# Shaping a minibinder for a Schistosoma methyltransferase

The target is a putative O-methyltransferase from Schistosoma: MQLLSNMCYAINARKTIDIENLIDNGQSETFDFALIDADKQNYSNYYELCLKLIRPRGIIAIDNVIWSGLVVDETDQTSETVGIREVNDLIARDNRVRISLLNLGDGLTIVVKK

The starting design is a 68-residue minibinder: MSEEEKALVILARLATKIAKGRFTPEDVEEMEAIQERFPDDEDIQDMYNIVLALENGDAADVLQIGLN

Modelled complex:
């Protein structure tokens, strides 16, 4: 996919480094839209970094936030399910955003930065 | 949710569909209807233009974090 001049793409080990470099180079609050569809155990970290990069009224979309129903099963302690629970709890209490949840397959969370 | 916020959420969903290669002719009709329904809403027009830029392969200020 070679579509967008300002997009960052994740491979597990490199994505966090790329995002921190963007912040360090003055790219904070310059993006209109972010999509997180990556390693679930890192979703809270990706959310915090995206929120720094997204402009006011910009949008973050987070995929797989229901994770085939496992997110509500408290006995499931896999790192993916725990990561999804963590980011869902974070967003639910976050006064920096307004949220909407679309139930599309494994769930899609849409937040709007204030 | 206001009708404007609902429309904005739909447009964001369409952006994620384009990123995943799932965009359909029905989705085009939906985004055009939203754009026409809210011609003076700056947030909706901004998001419509983001979706349009993604569909056309044009540059947009979009951050994608994914395993591709």
């Amino acid at each position: 996919m070679q579509l967008l001049s300002n997009m960052c793409y994740a491979i597990n080990a490199r994505k966090t480094i790329d995002i921190e470099n963007l912040i360090d180079n003055g790219q904070s609050e310059t993006f209109d839209f972010a999509l997180i569809d990556a390693d679930k155990q890192n979703y809270s970290n990706y959310y915090e970094l995206c929120l720094k990069l997204i402009r006011p009224r910009g949008i973050i979309a987070i995929d797989n936030v229901i994770w085939s129903g496992l997110v509500v099963d408290e006995t499931d302690q896999t790192s993916e399910t725990v990561g999804i629970r963590e980011v869902n709890d974070l967003i639910a209490r976050d006064n920096r955003v307004r949220i909407s949840l679309l139930n599309l397959g494994d769930g899609l969370t849409i937040v709007v930065k204030k | 949710m206001s009708e404007e916020e609902k429309a904005l959420v739909i447009l964001a969903r369409l952006a994620t569909k384009i990123a995943k290669g799932r965009f359909t002719p029905e989705d085009v009709e939906e985004m055009e209807a939203i754009q026409e329904r809210f011609p003076d809403d700056e947030d909706i027009q901004d998001m419509y233009n983001i979706v349009l830029a993604l569909e056309n392969g044009d540059a947009a200020d979009v951050l994608q974090i994914g395993l591709n």

The site centers on the target's beta sheet. The binder's first and third helices cover target Phe33, Ile59, Leu108 and Ile110, while its lone strand forms backbone hydrogen bonds along the target's Asp32 to Asp37 stretch.

All structures and binding effects here are computed rather than measured. Each step makes its swaps in the best design so far and is compared with it.

## The strand and the helices beside it

What does Ala15→Tyr/Ile65→Phe do? Ala15, in the first helix, touches target Phe33, and the strand's Ile65 meets target Tyr46 and Cys50.

Result: The predicted effect is neutral, and neither swap is kept. Tyr15 stays on target Phe33, while Phe65 adds target Ile11, Ile19 and Ile36. Both rings seem to fit without bringing a net benefit.

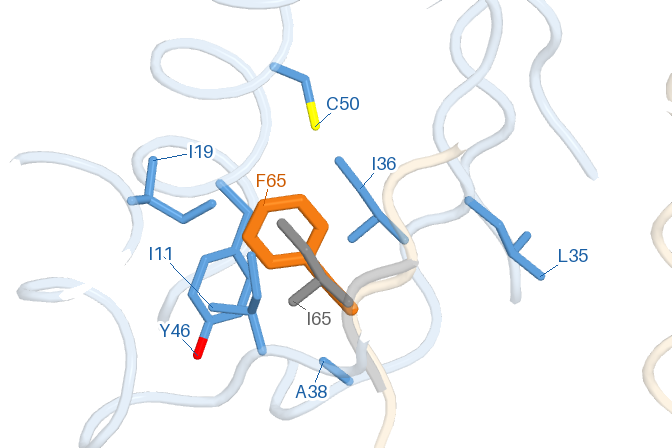
Ile65→Phe near target Tyr46 and Cys50, with the old side chain gray, the new one orange and target residues blue. Each close-up shows one of several predicted models, with close polar atoms joined by dashes; the text counts only contacts that most of the models share.

How does Met47→Gln/Leu63→Tyr fare? Met47, in the third helix, covers target Phe33 and Ile59, and the strand's Leu63 sits among target Phe31, Ala34, Cys50 and Leu53.

Result: The pair is computed to be unfavorable. Gln47 loses target Phe33, Tyr63 trades target Ala34 and Cys50 for Ile19 and Leu22, and the binder shifts. Tyrosine may fit leucine's pocket poorly, or glutamine may be too polar for its patch.

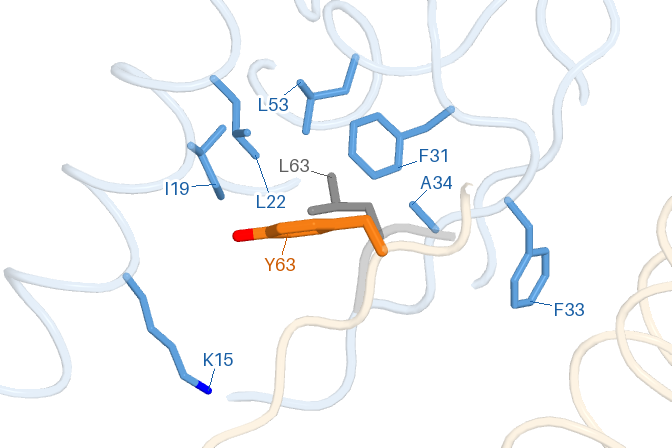
Leu63→Tyr among target Ile19, Leu22, Phe31 and Leu53.

What about Met1→Leu/Ala12→Met? The binder's Met1 has no lasting contact, while Ala12, in the first helix, lies against target Ile59 and Ile110.

Result: These swaps are expected to hurt. The binder can no longer be placed reliably, so crowding at position 12 is only a guess.

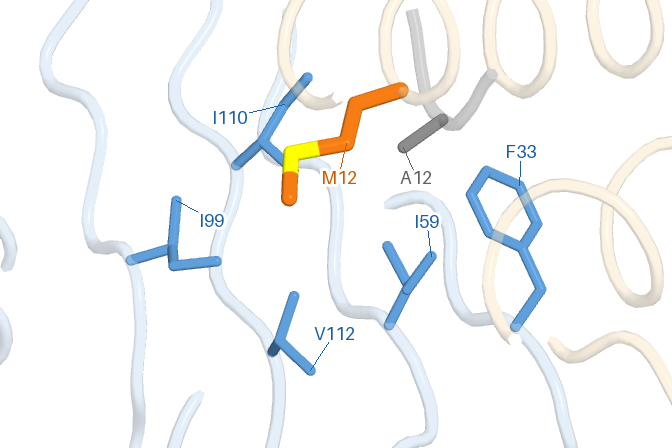
Ala12→Met with target Phe33, Ile59 and Ile110.

What happens with Asp61→Ser/Ile65→Phe? On the strand, Asp61 touches target Phe31 and pairs backbones with the similarly charged target Asp32. Ile65 meets target Tyr46 and Cys50.

Result: The design is level by the score and is set aside. Ser61 hydrogen-bonds to target Asp32, and Phe65 adds target Ile11, Ile36 and Leu49. Removing the charge repulsion is apparently not enough here.

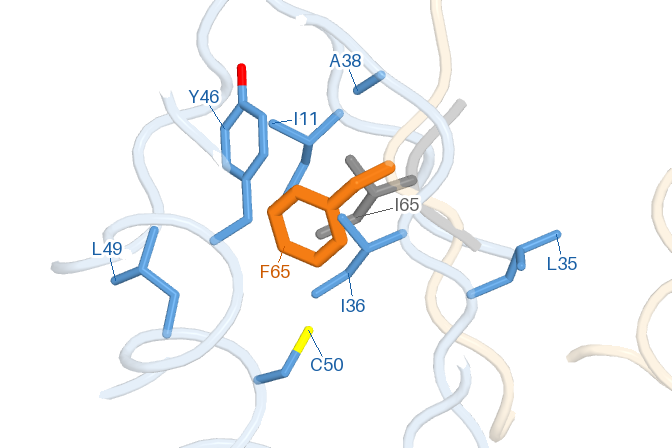
Ile65→Phe among target Ile11, Ile36, Tyr46, Leu49 and Cys50.

What follows from Ala12→Glu/Val62→Arg? Ala12 faces target Ile59 and Ile110, while the strand's Val62 touches target Phe33 and pairs with the backbone of target Met7.

Result: The predicted effect is strongly negative. No dependable binding arrangement emerges, plausibly because charges pressed against hydrophobic surface give up water without finding a partner.

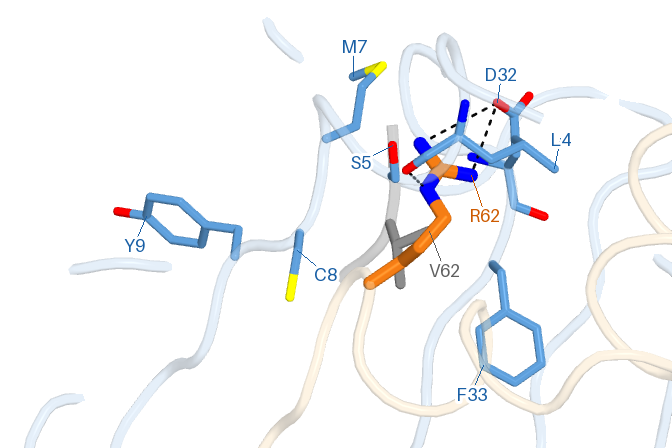
Val62→Arg near target Met7, Asp32 and Phe33.

## The third helix and the strand

How does Asp43→Arg/Ile50→Thr play out? In the third helix, Asp43 forms a salt bridge with target Arg57, and Ile50 rests on target Asp32 and Phe33.

Result: This design is inferior by the score. Arg43 lands near target Arg98, and Thr50 only grazes its former partners. Repulsion between the arginines is a likely contributor.

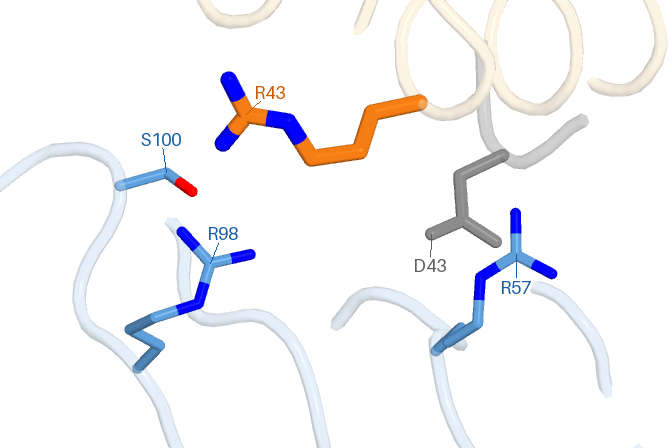
Asp43→Arg beside target Arg57 and Arg98.

And Ile50→Trp/Leu63→Thr? Ile50 lies on target Asp32 and Phe33, while Leu63 fills the pocket around target Phe31 and Leu53.

Result: The combination is expected to hurt. Trp50 reaches target Ala10 and Ile11, but the binder moves, Thr63 holds no stable contact, and strand bonds to target Asp32 and Leu35 disappear. Small, polar threonine probably cannot anchor the strand.

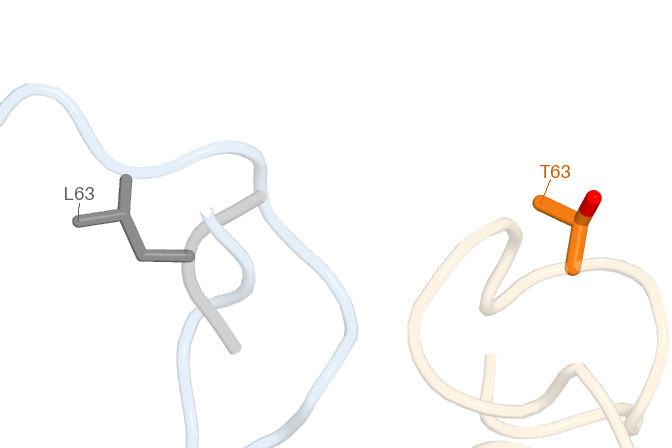
Leu63→Thr, with the old binder overlaid on the new pose and no target residue near enough to draw.

What comes of Ala19→Val/Asp61→Arg? Ala19, in the first helix, hardly reaches target Leu35, and Asp61 sits on target Phe31 near the negative Asp32.

Result: The pair is computed to be favorable and carries forward. Val19 settles on target Leu35. Arg61 hydrogen-bonds to target Gln27 and Thr30 and adds backbone pairing with Phe33. Fuller packing and new polar bonds in place of a repulsion may both contribute.

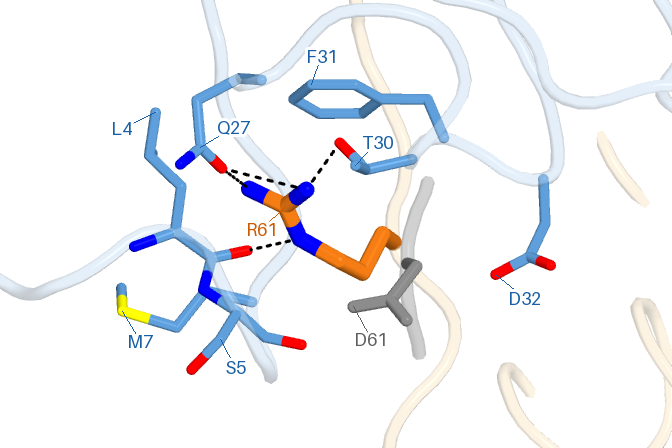
Asp61→Arg with target Gln27, Thr30, Phe31 and Asp32.

Where does Val19→His/Leu63→Trp lead? Val19 touches target Leu35, and Leu63 now contacts target Ile11, Phe31, Ala34 and Cys50.

Result: By the score, this design is far inferior. His19 keeps target Leu35, but Trp63 leaves target Ala34 and Cys50 and reaches Ile19 and Leu22, as tyrosine does. The binder's Arg61 loses backbone bonds, and its Lys20 loses a salt bridge to target Asp37. The bulky ring may be unseating the strand.

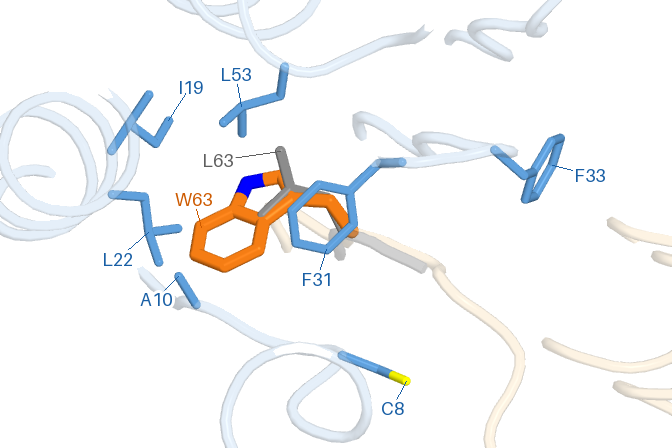
Leu63→Trp among target Ile19, Leu22, Phe31 and Leu53.

## The first helix and the tail

What is the effect of Val9→Leu/Ala15→Gly? In the first helix, Val9 currently touches target Leu101 and Leu104, and Ala15 touches target Phe33.

Result: The predicted effect is positive, so both swaps stay. Leu9 reaches target Ile110. Gly15 nearly lets go of target Phe33, which the binder's Ile50 and Leu54 pick up. The helices may seat better, though neither swap can be credited alone.

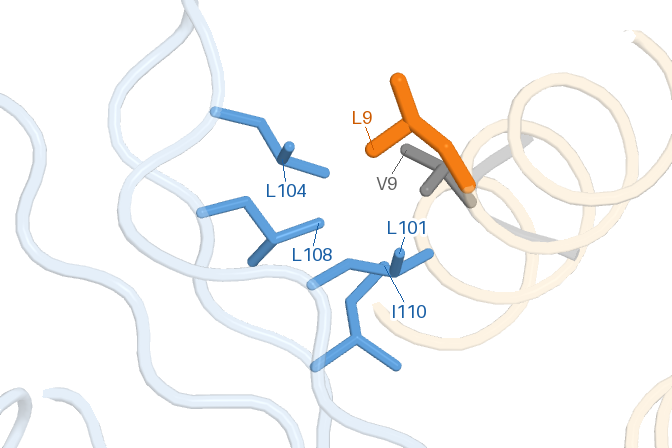
Val9→Leu near target Leu101, Leu104 and Ile110.

How about Leu54→Met/Gly66→Pro? Leu54, in the third helix, leans on target Phe33, while Gly66, in the tail, forms backbone bonds with target Ile11 and Ala13.

Result: These swaps are expected to help and join the best design so far. Met54 keeps target Phe33. Pro66 gives up glycine's bonds and rests on target Ala38, while the binder's Leu67 moves to target Asp18 and Ile19. Proline's rigid ring may steer the tail into better packing.

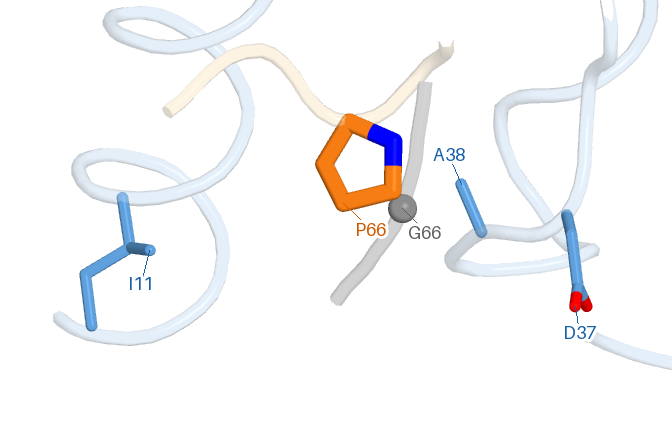
Gly66→Pro beside target Ile11, Asp37 and Ala38.

What does Ala12→Gly/Arg13→Met change? Ala12 touches target Ile110, and its neighbor Arg13 bridges to target Asp106 while lying on Leu108.

Result: The pair is computed to be neutral and is not adopted. Gly12 only skims the sheet, and Met13 keeps target Leu108 without the salt bridge. Packing may matter more than charge at position 13.

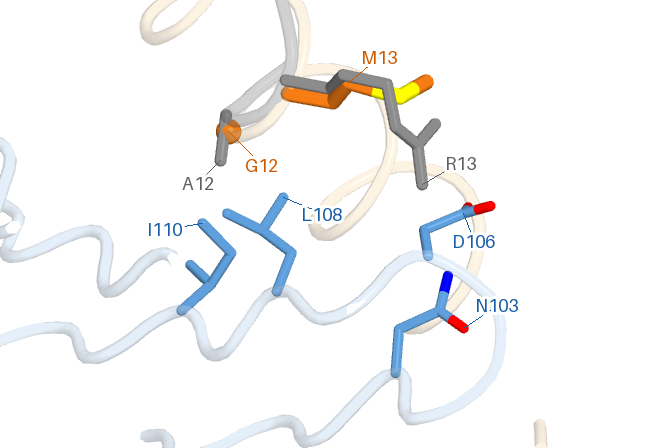
Ala12→Gly/Arg13→Met with target Asp106, Leu108 and Ile110.

## Both faces of the target's sheet

How does the strand take Leu63→Met/Ile65→Leu? Leu63 contacts target Phe31, Ala34, Cys50 and Leu53, and Ile65 contacts target Ile19, Ile36, Tyr46 and Cys50.

Result: The change is computed to be highly unfavorable. The binder shifts, both positions lose target Cys50, and Leu65 loses the backbone bond to target Asp37. Both replacements are hydrophobic, which suggests that shape matters too.

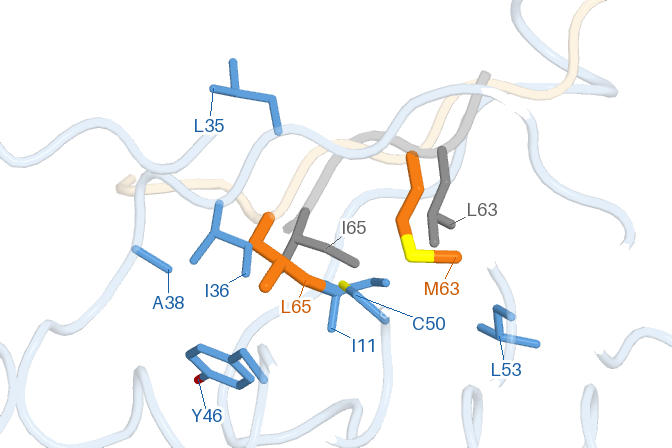
Leu63→Met/Ile65→Leu among target Ile11, Ile36, Tyr46, Cys50 and Leu53.

What happens with Gly15→Tyr/Val19→Tyr? Gly15 scarcely meets target Phe33, while Val19 covers target Phe33 and Leu35.

Result: The predicted effect is negative. Both tyrosines touch target Leu35, but the binder moves, its Thr16 and Lys20 leave that residue, and Lys20 loses its bridge to target Asp37. Since Tyr15 is tolerated in the first step, Tyr19 or the combined bulk may be responsible.

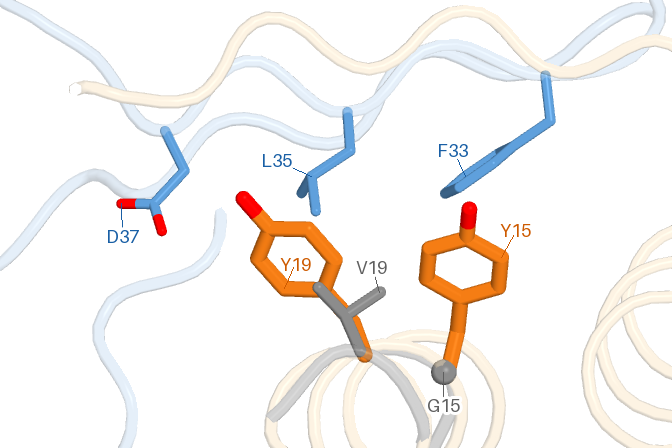
Gly15→Tyr/Val19→Tyr near target Phe33, Leu35 and Asp37, with the old binder overlaid on the new pose.

What about Met47→Glu/Ala60→Asn? Met47 rests on target Ile59, and Ala60, in the loop before the strand, touches target Asp32.

Result: The pair is expected to hurt. Glu47 stays on target Ile59, Asn60 finds no regular partner, and the binder's Arg61 loses a hydrogen bond to target Asp32. A charge against isoleucine is probably costly, and the loop change may add to that.

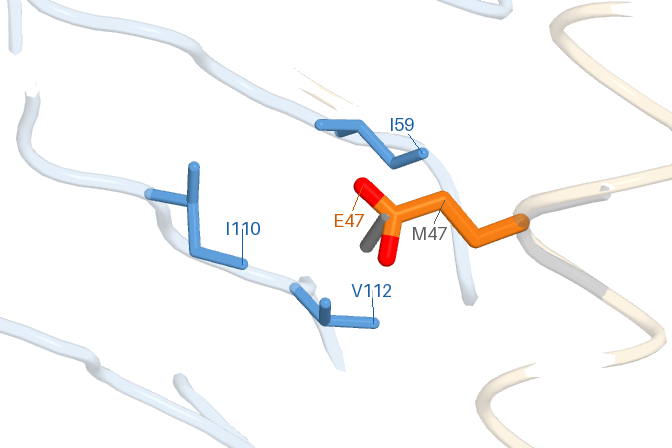
Met47→Glu facing target Ile59, Ile110 and Val112.

## The charged rim

How does Asp43→Lys/Arg61→Gln fare? Asp43 now bridges to target Arg98 and touches Ile99, while Arg61 hydrogen-bonds to target Gln27 and Thr30.

Result: The design is inferior by the score. Lys43 keeps only target Ile99, and Gln61 retains the backbone pairing but loses target Gln27 and Thr30. Those lost bonds, or a positive charge near the target's arginines, could explain it.

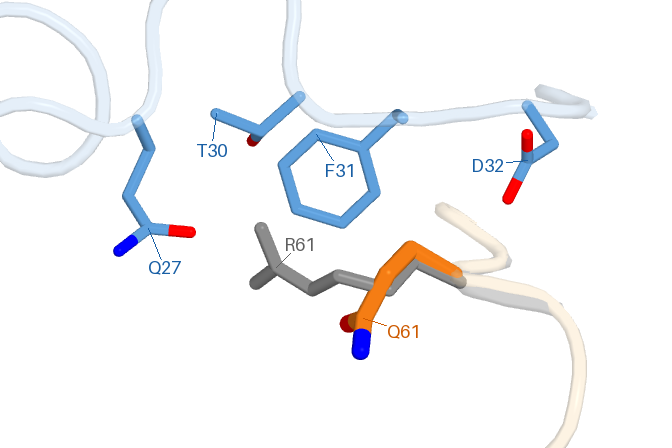
Arg61→Gln with target Gln27, Thr30, Phe31 and Asp32.

What comes of Thr16→Gly/Ile50→Thr? Thr16, in the first helix, touches target Leu35, and Ile50 meets target Asp32, Phe33 and Ile59.

Result: Little change is expected, and the swaps are not kept. Gly16 makes only faint contact, Thr50 hydrogen-bonds to target Arg55, and the first helix gains target Ile99. The new contacts may offset the lost packing.

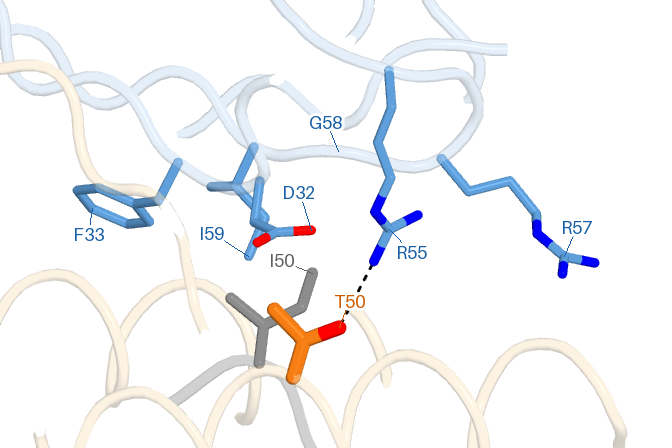
Ile50→Thr near target Asp32, Phe33, Arg55 and Ile59.

What does Arg13→Met/Asp43→Ala do? Arg13 forms a salt bridge with target Asp106, and Asp43 forms one with target Arg98.

Result: The predicted effect is neutral, leaving the best design so far unchanged. Met13 holds target Leu108, and Ala43 is almost out of reach. The binder's Asp46 takes over the bridge to target Arg98, which may compensate.

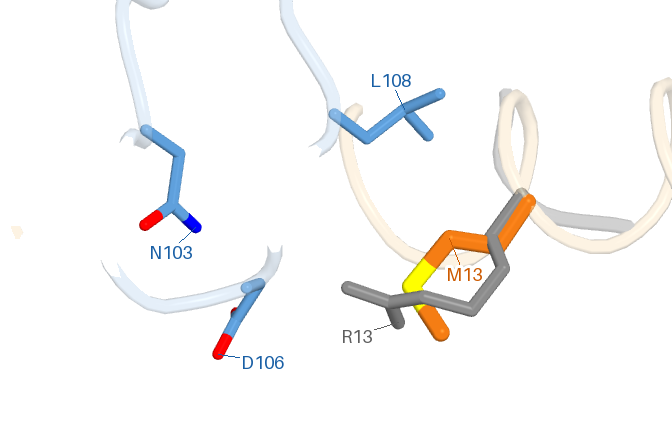
Arg13→Met beside target Asn103, Asp106 and Leu108.

## What this target wants

The overall best design carries Val9→Leu/Ala15→Gly/Ala19→Val/Leu54→Met/Asp61→Arg/Gly66→Pro. It is far superior to the start by the score, and its interface is predicted with confidence.

Its sequence is: MSEEEKALLILARLGTKIVKGRFTPEDVEEMEAIQERFPDDEDIQDMYNIVLAMENGDAARVLQIPLN

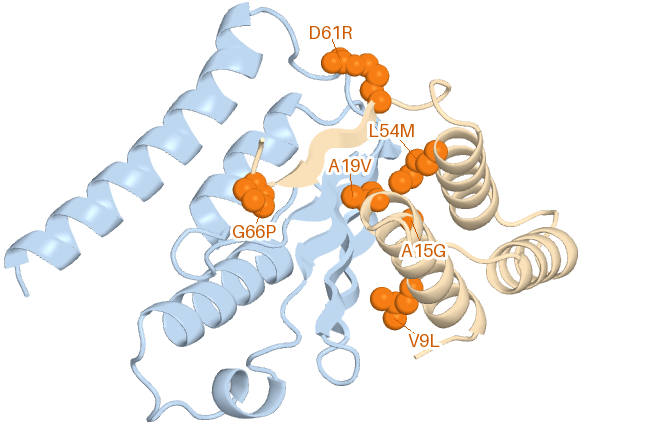
The final complex, with the target pale blue, the binder pale orange and side chains that differ from the start as orange spheres.

The predictions favor a binder strand paired along target Asp32 to Asp37, anchored by Leu63 and by isoleucine, or about equally phenylalanine, at 65. At one end they favor Arg61, bonding to target Gln27 and Thr30. At the other they favor Pro66 on target Ala38, with the binder's Leu67 against a target helix.

On the helices, they favor moderately sized hydrophobic side chains at binder positions 9, 19, 47 and 54, a small residue at 12, and Lys20 within reach of target Asp37 and Asp63. Binder positions 13, 15, 16 and 50 appear more forgiving.

Because the swaps come in pairs, individual causes remain inferences. The predictions argue against replacing the binder's Leu63, putting rings at 19 or positive charge at 43, and placing polar or charged groups at 12, 47 or 62, where the binder meets hydrophobic target surface.